# Mutational steps in a minibinder against an AsnC-family regulator

The binder covers a surface of a bacterial AsnC-family transcriptional regulator made of several strands, their adjoining loops and a short helix near the C-terminus. It is a helical minibinder of 88 residues. Every structure, gain, loss and neutral effect described here is estimated by computation rather than measured.

Target sequence: MITAIVFVKADVARIPEVAQQIAALDGVSEVYSVTGTIDLIVMVRVRDTDAVAGVIADHLNKVPGVTETETHIAFRTFSSHDLDAAFSLGL

Starting binder sequence: MRREKYRRLRERFVRDREYYVERIYRLLKREFPDVSDEEIRAMAGDLYELNSVLLEYFSKGNDPIYEAFLASDEPVARAAVLFIEALQ

The two are predicted to dock like this:
């Protein structure tokens, strides 16, 4: 499994509908409505990079009201316990 | 106030890319010693790029983004924020 994090800008008048449609897509695990320079944060959890491209290019980018996306990929799902310990103490 | 701390950190973080990628690499390698060096290096690069974007947003006072990443069930999202806080 890999995680991708997508920053989304959307038509301000459509953000609730955009968020609902994105949340219904296969591979989308979380959608956060935020304020500021972007509108939504989308967490994508899928098996491989081809699946990430499929969710974004074939589905997310085609949701009416989505104007821009910026994608960041992580190769591996980390345990929150192990990762919290490493970064809290690793300084 | 918090914006100023993040702005200064962002300047160093972007300027000294190799230093910060190496710090992330070392933390990940310590936590995941059985994962190959090549995979850890790739993960460190990806996490650095995510942190660069987050620091840009945090320097502009985007608290909802900070809160969303801390609340996420995705460990990489929380790790990105925790690493940034650990650099303070």
């Amino acid at each position: 499994m890999i995680t991708a994090i997508v920053f989304v800008k959307a038509d301000v008048a459509r953000i609730p509908e955009v968020a609902q449609q994105i949340a219904a897509l296969d591979g989308v695990s979380e959608v956060y409505s935020v304020t500021g320079t972007i509108d939504l944060i989308v967490m994508v959890r899928v098996r491989d990079t081809d699946a990430v491209a499929g969710v974004i290019a074939d589905h997310l980018n085609k949701v009416p009201g989505v104007t821009e996306t910026e994608t960041h990929i992580a190769f591996r799902t980390f345990s929150s316990h192990d990762l919290d310990a490493a970064f809290s103490l690793g300084l | 106030m918090r914006r100023e701390k993040y702005r200064r950190l962002r300047e160093r973080f972007v300027r000294d890319r190799e230093y910060y990628v190496e710090r992330i690499y070392r933390l990940l390698k310590r936590e995941f010693p059985d994962v190959s060096d090549e995979e850890i290096r790739a993960m460190a690069g990806d996490l650095y790029e995510l942190n660069s974007v987050l620091l840009e947003y945090f320097s502009k006072g985007n608290d909802p983004i900070y809160e969303a990443f801390l609340a996420s069930d995705e460990p990489v999202a929380r790790a990105a924020v925790l690493f940034i806080e650990a650099l303070q």

Each step mutates the best design so far and is compared with it. Mutated residues, and the helices they sit in, belong to the binder; target residues are marked as such.

Step 1. L27A shortens a helix 2 leucine that rests against target F87 and G90. The predicted effect is neutral, and the mutation is not kept. Alanine only grazes target A86 and L91, so the leucine's contacts appear dispensable.

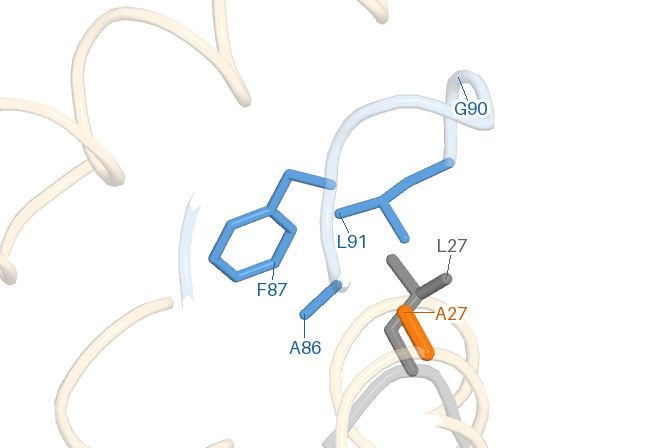
L27A near target A86, F87, G90 and L91, with the old side chain gray, the new one orange and target residues blue. The close-ups each come from a single predicted structure, whose polar contacts are dashed; the description keeps to bonds found in a majority of the models.

Step 2. R30H, N62T, R78T and A86F are made together. R30 hydrogen-bonds to the backbone of target A86, N62 and R78 lie at the interface margins, and binder A86 contacts target L91. The result is a predicted loss. No reliable complex emerges, leaving the cause unresolved.

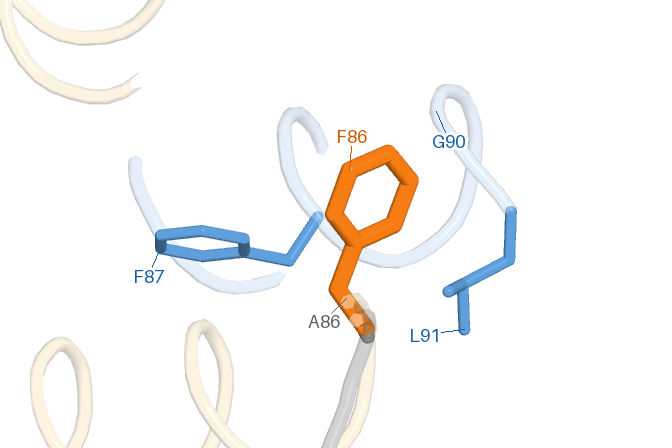
A86F beside target F87, G90 and L91.

Step 3. D46Q, N62D, F83I and A86K alter residues that respectively contact target F75, skirt the target T35–T37 loop, and touch target F87 and L91. A predicted gain follows, and all four are carried forward. Q46 hydrogen-bonds to the backbone of target F75 and D62 to target T37, while I83 and K86 lie against target F87. The new hydrogen bonds may help, although no mutation is isolated.

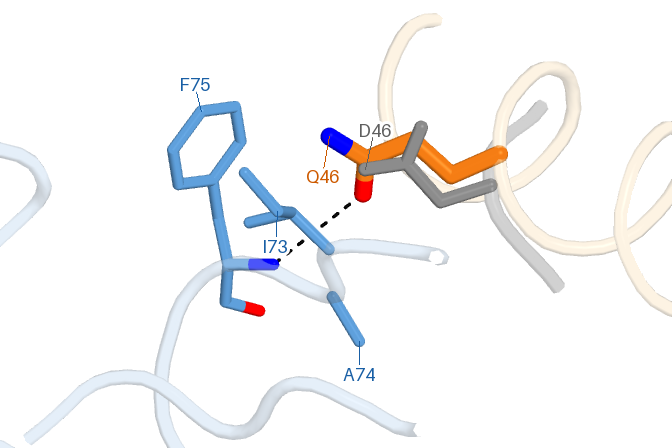
D46Q with target I73, A74 and F75.

Step 4. F69E, S72R, L82G and E85P are combined. F69 in helix 4 sits on target I5, F7 and I41, S72 hydrogen-bonds to target E30, and both helix 5 residues touch target L89, with L82 also reaching target F87. The predicted loss is large, and the binder's placement becomes uncertain. Burying a charge in a hydrophobic patch could be responsible, as could weakening a helix with glycine and proline.

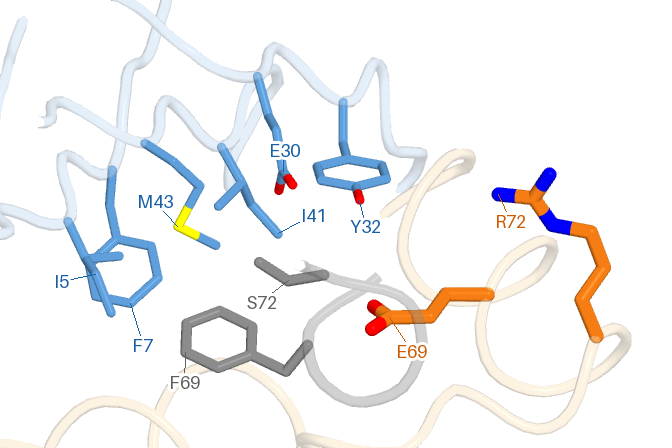
F69E and S72R overlaid on the earlier pose, near target I5, F7, E30 and Y32.

Step 5. L28F, M43I and D73Y change a leucine grazing target F87, a methionine on target F78, and a loop aspartate whose backbone bonds to target E30. They bring a large predicted loss, with no dependable binding arrangement. Although a like-charge pairing with target E30 is removed, the new shapes may fit poorly.

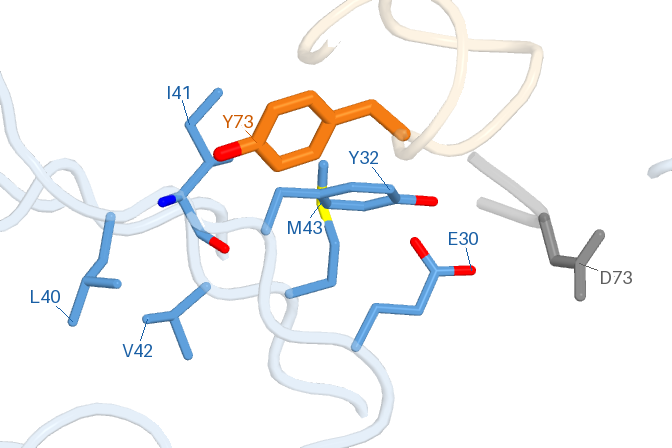
D73Y overlaid on the earlier pose, near target E30, Y32 and M43.

Step 6. L54R, Y57F and D62H affect two helix 3 residues on target F7, of which Y57 also reaches target T37 and I38, and the aspartate bonded to target T37. A large loss is predicted, and the complex cannot be modelled with confidence. Arginine in a hydrophobic contact is one plausible cause among several.

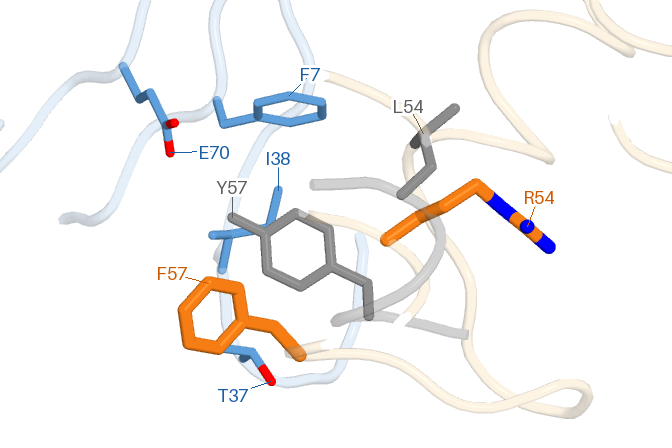
Y57F and L54R overlaid on the earlier pose, near target F7, T37 and I38.

Step 7. A68V, R78K and A79D replace an alanine on target Y32, an arginine salt-bridged to target D84, and an alanine on target L83. The set gives a large predicted loss and no trustworthy pose. Aspartate against a leucine may be costly, and valine may crowd the tyrosine.

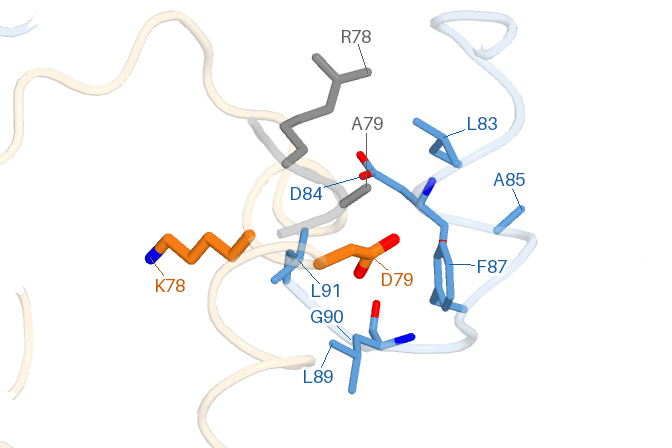
A79D and R78K overlaid on the earlier pose, near target L83, D84 and F87.

Step 8. A68W alone enlarges the helix 4 alanine facing target Y32. This is a predicted loss. Tryptophan reaches target I5, Y32, V34 and I41, but binder Y57, I65 and F69 lose target I38, V34 and I41, respectively. The added bulk probably displaces neighbours that already fit well.

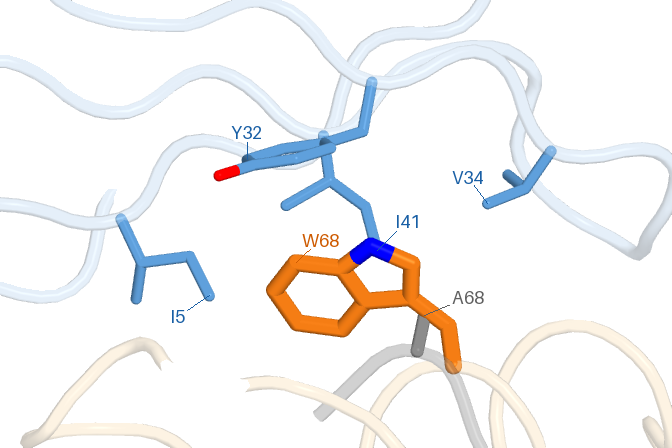
A68W among target I5, Y32, V34 and I41, with the old binder overlaid on the new pose.

Step 9. E31L, E74S, R78M and L82R are introduced. E31 contacts target A86, R78 pairs with target D84, and L82 touches target F87 and L89. Loop residue E74 hydrogen-bonds to target T3 and S29 and forms a salt bridge with target R45. The outcome is a predicted loss. L31 and R82 retain some packing, but S74 and M78 hardly reach the target, and the vanished polar bonds are a likely explanation.

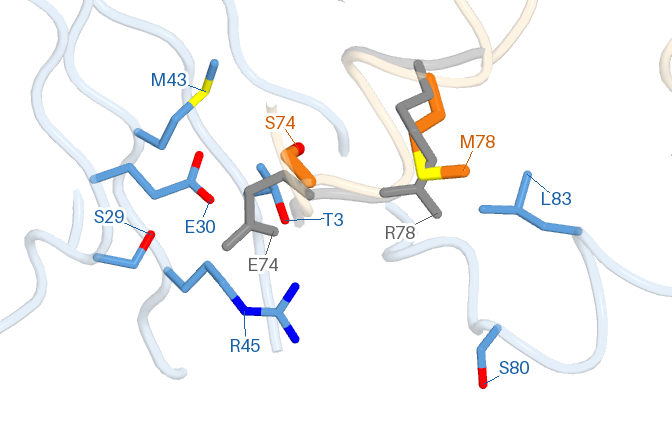
E74S and R78M near target T3, S29, R45 and L83.

Step 10. P75L replaces a proline at the start of helix 5 that lies against target S79, S80 and L83. This single change causes a large predicted loss, with no reliable placement. Proline's compact, rigid ring may both start the helix and fit a space unsuited to leucine.

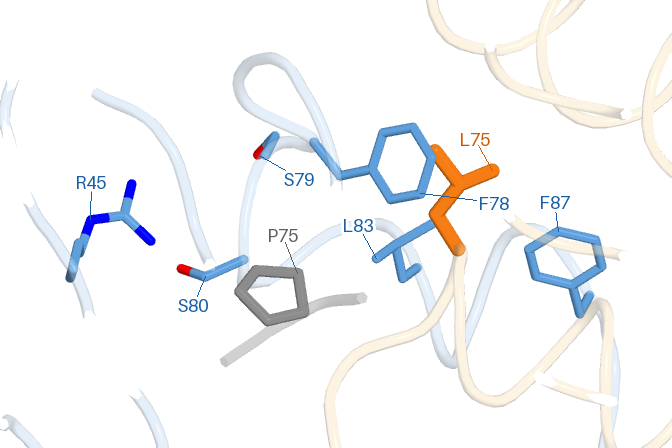
P75L overlaid on the earlier pose, near target F78, S79, S80 and L83.

Step 11. V53T puts a hydroxyl in place of a methyl on a helix 3 valine contacting target F7. It yields a predicted gain and is kept. Threonine preserves that contact and adds a hydrogen bond to target E70, suggesting that it suits the boundary between hydrophobic and polar surface.

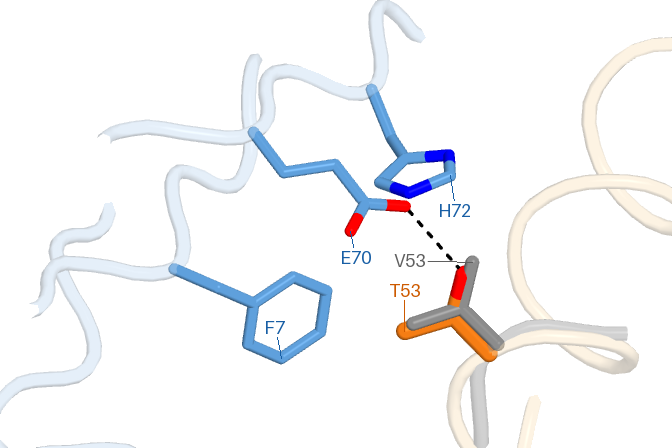
V53T with target F7, E70 and H72.

Step 12. Q46A, P64D and I65V change a glutamine on target F75 and two helix 4 residues on target V34, with I65 also touching target I38 and I41. The trio is a predicted gain and becomes the best design so far. D64 hydrogen-bonds to the side chain and backbone of target T35, V65 keeps the isoleucine's partners, and A46 makes little contact. The new bonds are a plausible source, but the contributions cannot be separated.

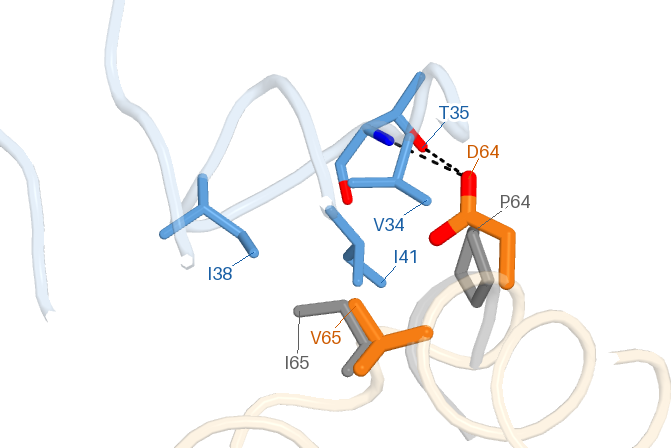
I65V and P64D with target V34, T35, I38 and I41.

Step 13. L54I moves the branch point of a side chain resting on target F7. The predicted loss is large. Isoleucine only brushes the ring, so leucine's particular shape seems to matter more than hydrophobicity alone.

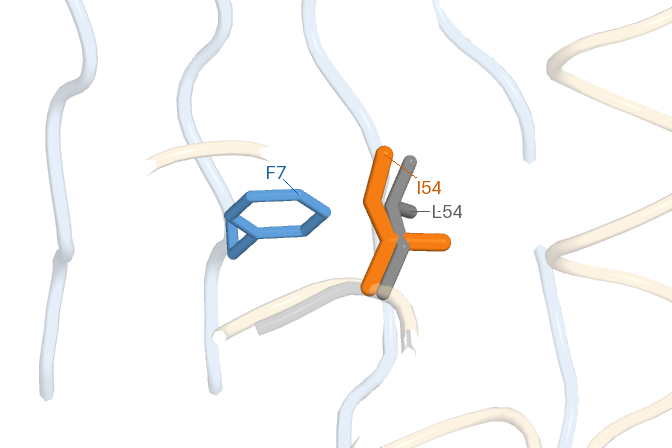
L54I beside target F7.

Step 14. D62Q, D73G, E74D and A79I alter the residues bonded to target T37, to target E30, and to target T3, S29 and R45, along with the alanine on target L83. A predicted loss results. Many contacts survive, but the shorter D74 misses target S29 and M43, while binder Y57 and V65 lose target T37 and I38. These small deficits may add up.

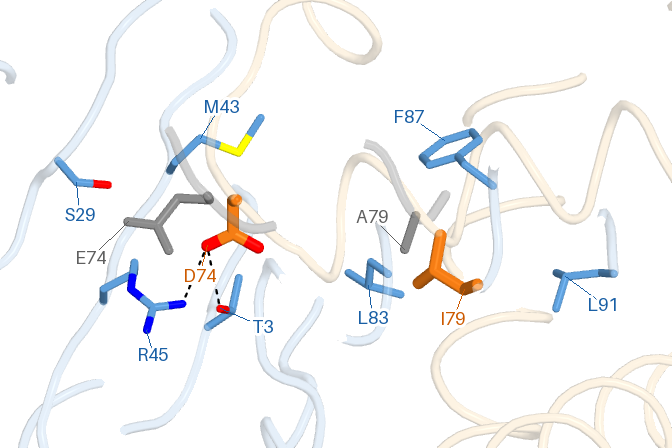
E74D and A79I near target T3, S29, R45 and L83.

Step 15. Y57L removes the aromatic ring spanning target F7, T37 and I38. The prediction is a large loss. The binder shifts, L57 meets target V34 and T35 instead, and binder L50, T53 and L54 lose target H72, E70 and F7, respectively. Tyrosine appears to hold helix 3 in register.

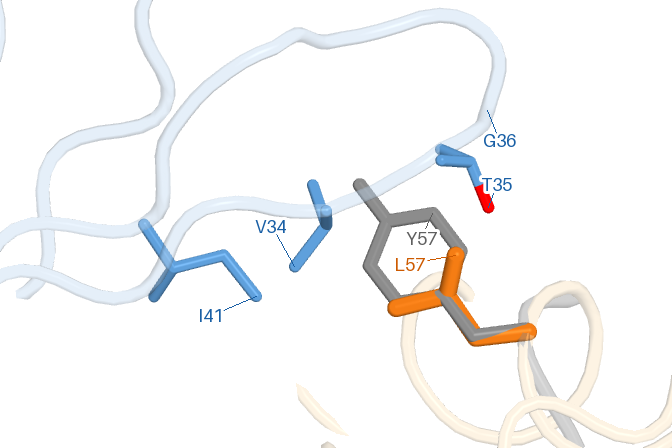
Y57L near target V34, T35, G36 and I41, with the old binder overlaid on the new pose.

Step 16. E39N, Y57I, S72W and E74H replace the salt-bridge partners of target R76 and R45 (E39 and E74), the tyrosine on target F7, and the serine bonded to target E30. There is a large predicted loss and no credible pose. With so many anchors altered, none can be singled out.

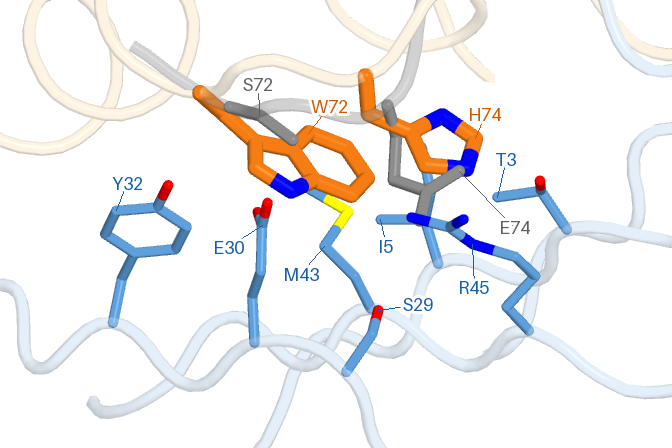
E74H and S72W overlaid on the earlier pose, near target T3, E30, Y32 and R45.

Step 17. E31Q neutralizes a helix 2 glutamate that only skims target A85 and A86. The predicted effect is negligible, and the mutation is not retained. Glutamine lies closer against both alanines, but this peripheral contact seems to count for little.

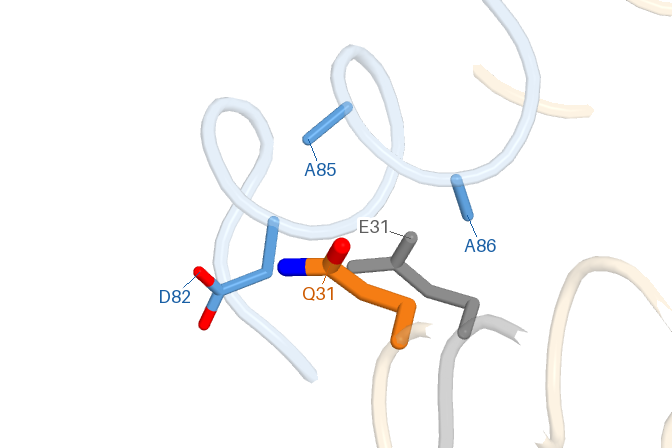
E31Q near target D82, A85 and A86.

Step 18. S72Y enlarges the loop serine that hydrogen-bonds to target E30. It produces a large predicted loss. Tyrosine bonds to target S29 and Y32 and contacts target E30 and M43, yet binder S72 and D73 both give up their bonds to target E30. A bulky residue probably disturbs the loop's fit, despite its extra contacts.

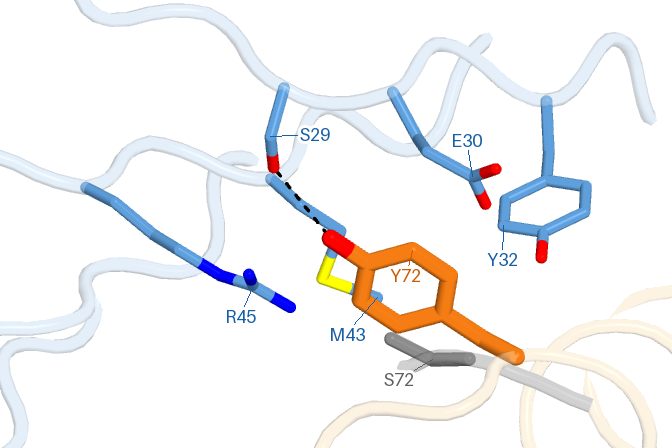
S72Y among target S29, E30, Y32, M43 and R45.

Step 19. F32L, A46V, L50F and K60R change residues that respectively contact target F78 and D82, graze target I73 and F75, rest on target F7 and H72, and skirt target T37. The combination is a large predicted loss. R60 bonds to target T37 and V46 touches target A74, but L32 loses target F78, and both F50 and binder L54 miss target F7. Disrupted packing on these phenylalanines may outweigh the additions.

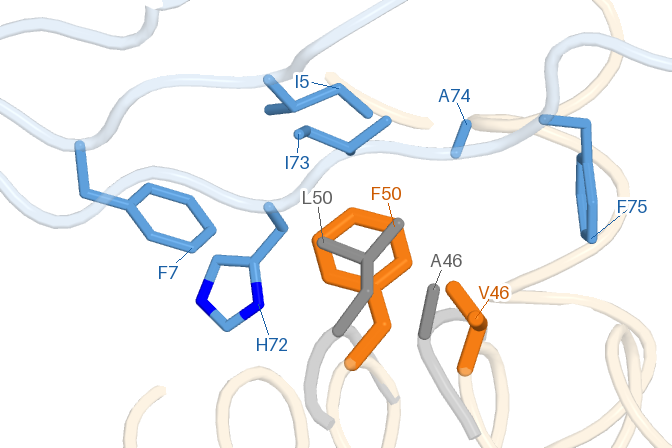
L50F and A46V near target I5, F7, H72, A74 and F75.

The best design overall comes from step 12 and carries D46A, V53T, N62D, P64D, I65V, F83I and A86K. It shows a large predicted gain over the start, with a confidently modelled interface.

Final binder sequence: MRREKYRRLRERFVRDREYYVERIYRLLKREFPDVSDEEIRAMAGALYELNSTLLEYFSKGDDDVYEAFLASDEPVARAAVLIIEKLQ

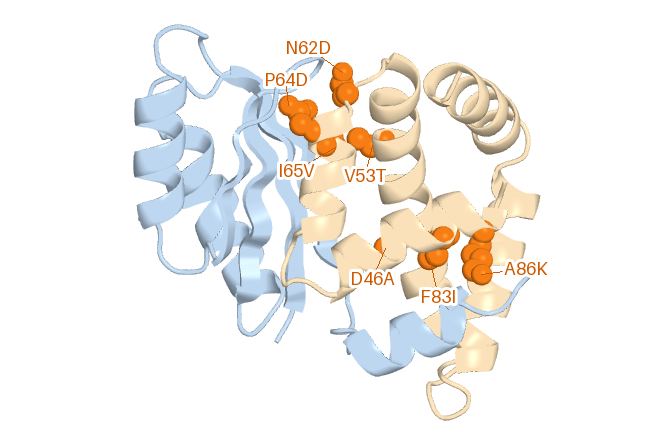
The final complex, with the target pale blue, the binder pale orange and side chains that differ from the start as orange spheres.

The predictions favor closely fitted hydrophobic side chains over target I5, F7, V34, I38 and I41, supplied by binder L50, L54, Y57, V65 and F69. Leucine at 54 and tyrosine at 57 have the most direct support. Around this patch, they favor short polar residues: binder T53 for target E70 and, on evidence from combined mutations, binder D62 and D64 for target T37 and T35.

They also favor keeping binder A68 and S72 small, P75 rigid, and E74 long and acidic enough to reach target T3, S29 and R45. Binder positions 27 and 31 look more tolerant. The changes to avoid are bulk at 68 or 72, reshaping at 54, 57 or 75, and probably charges against hydrophobic surface. Extra contacts bring no predicted benefit here when they displace well-fitted ones.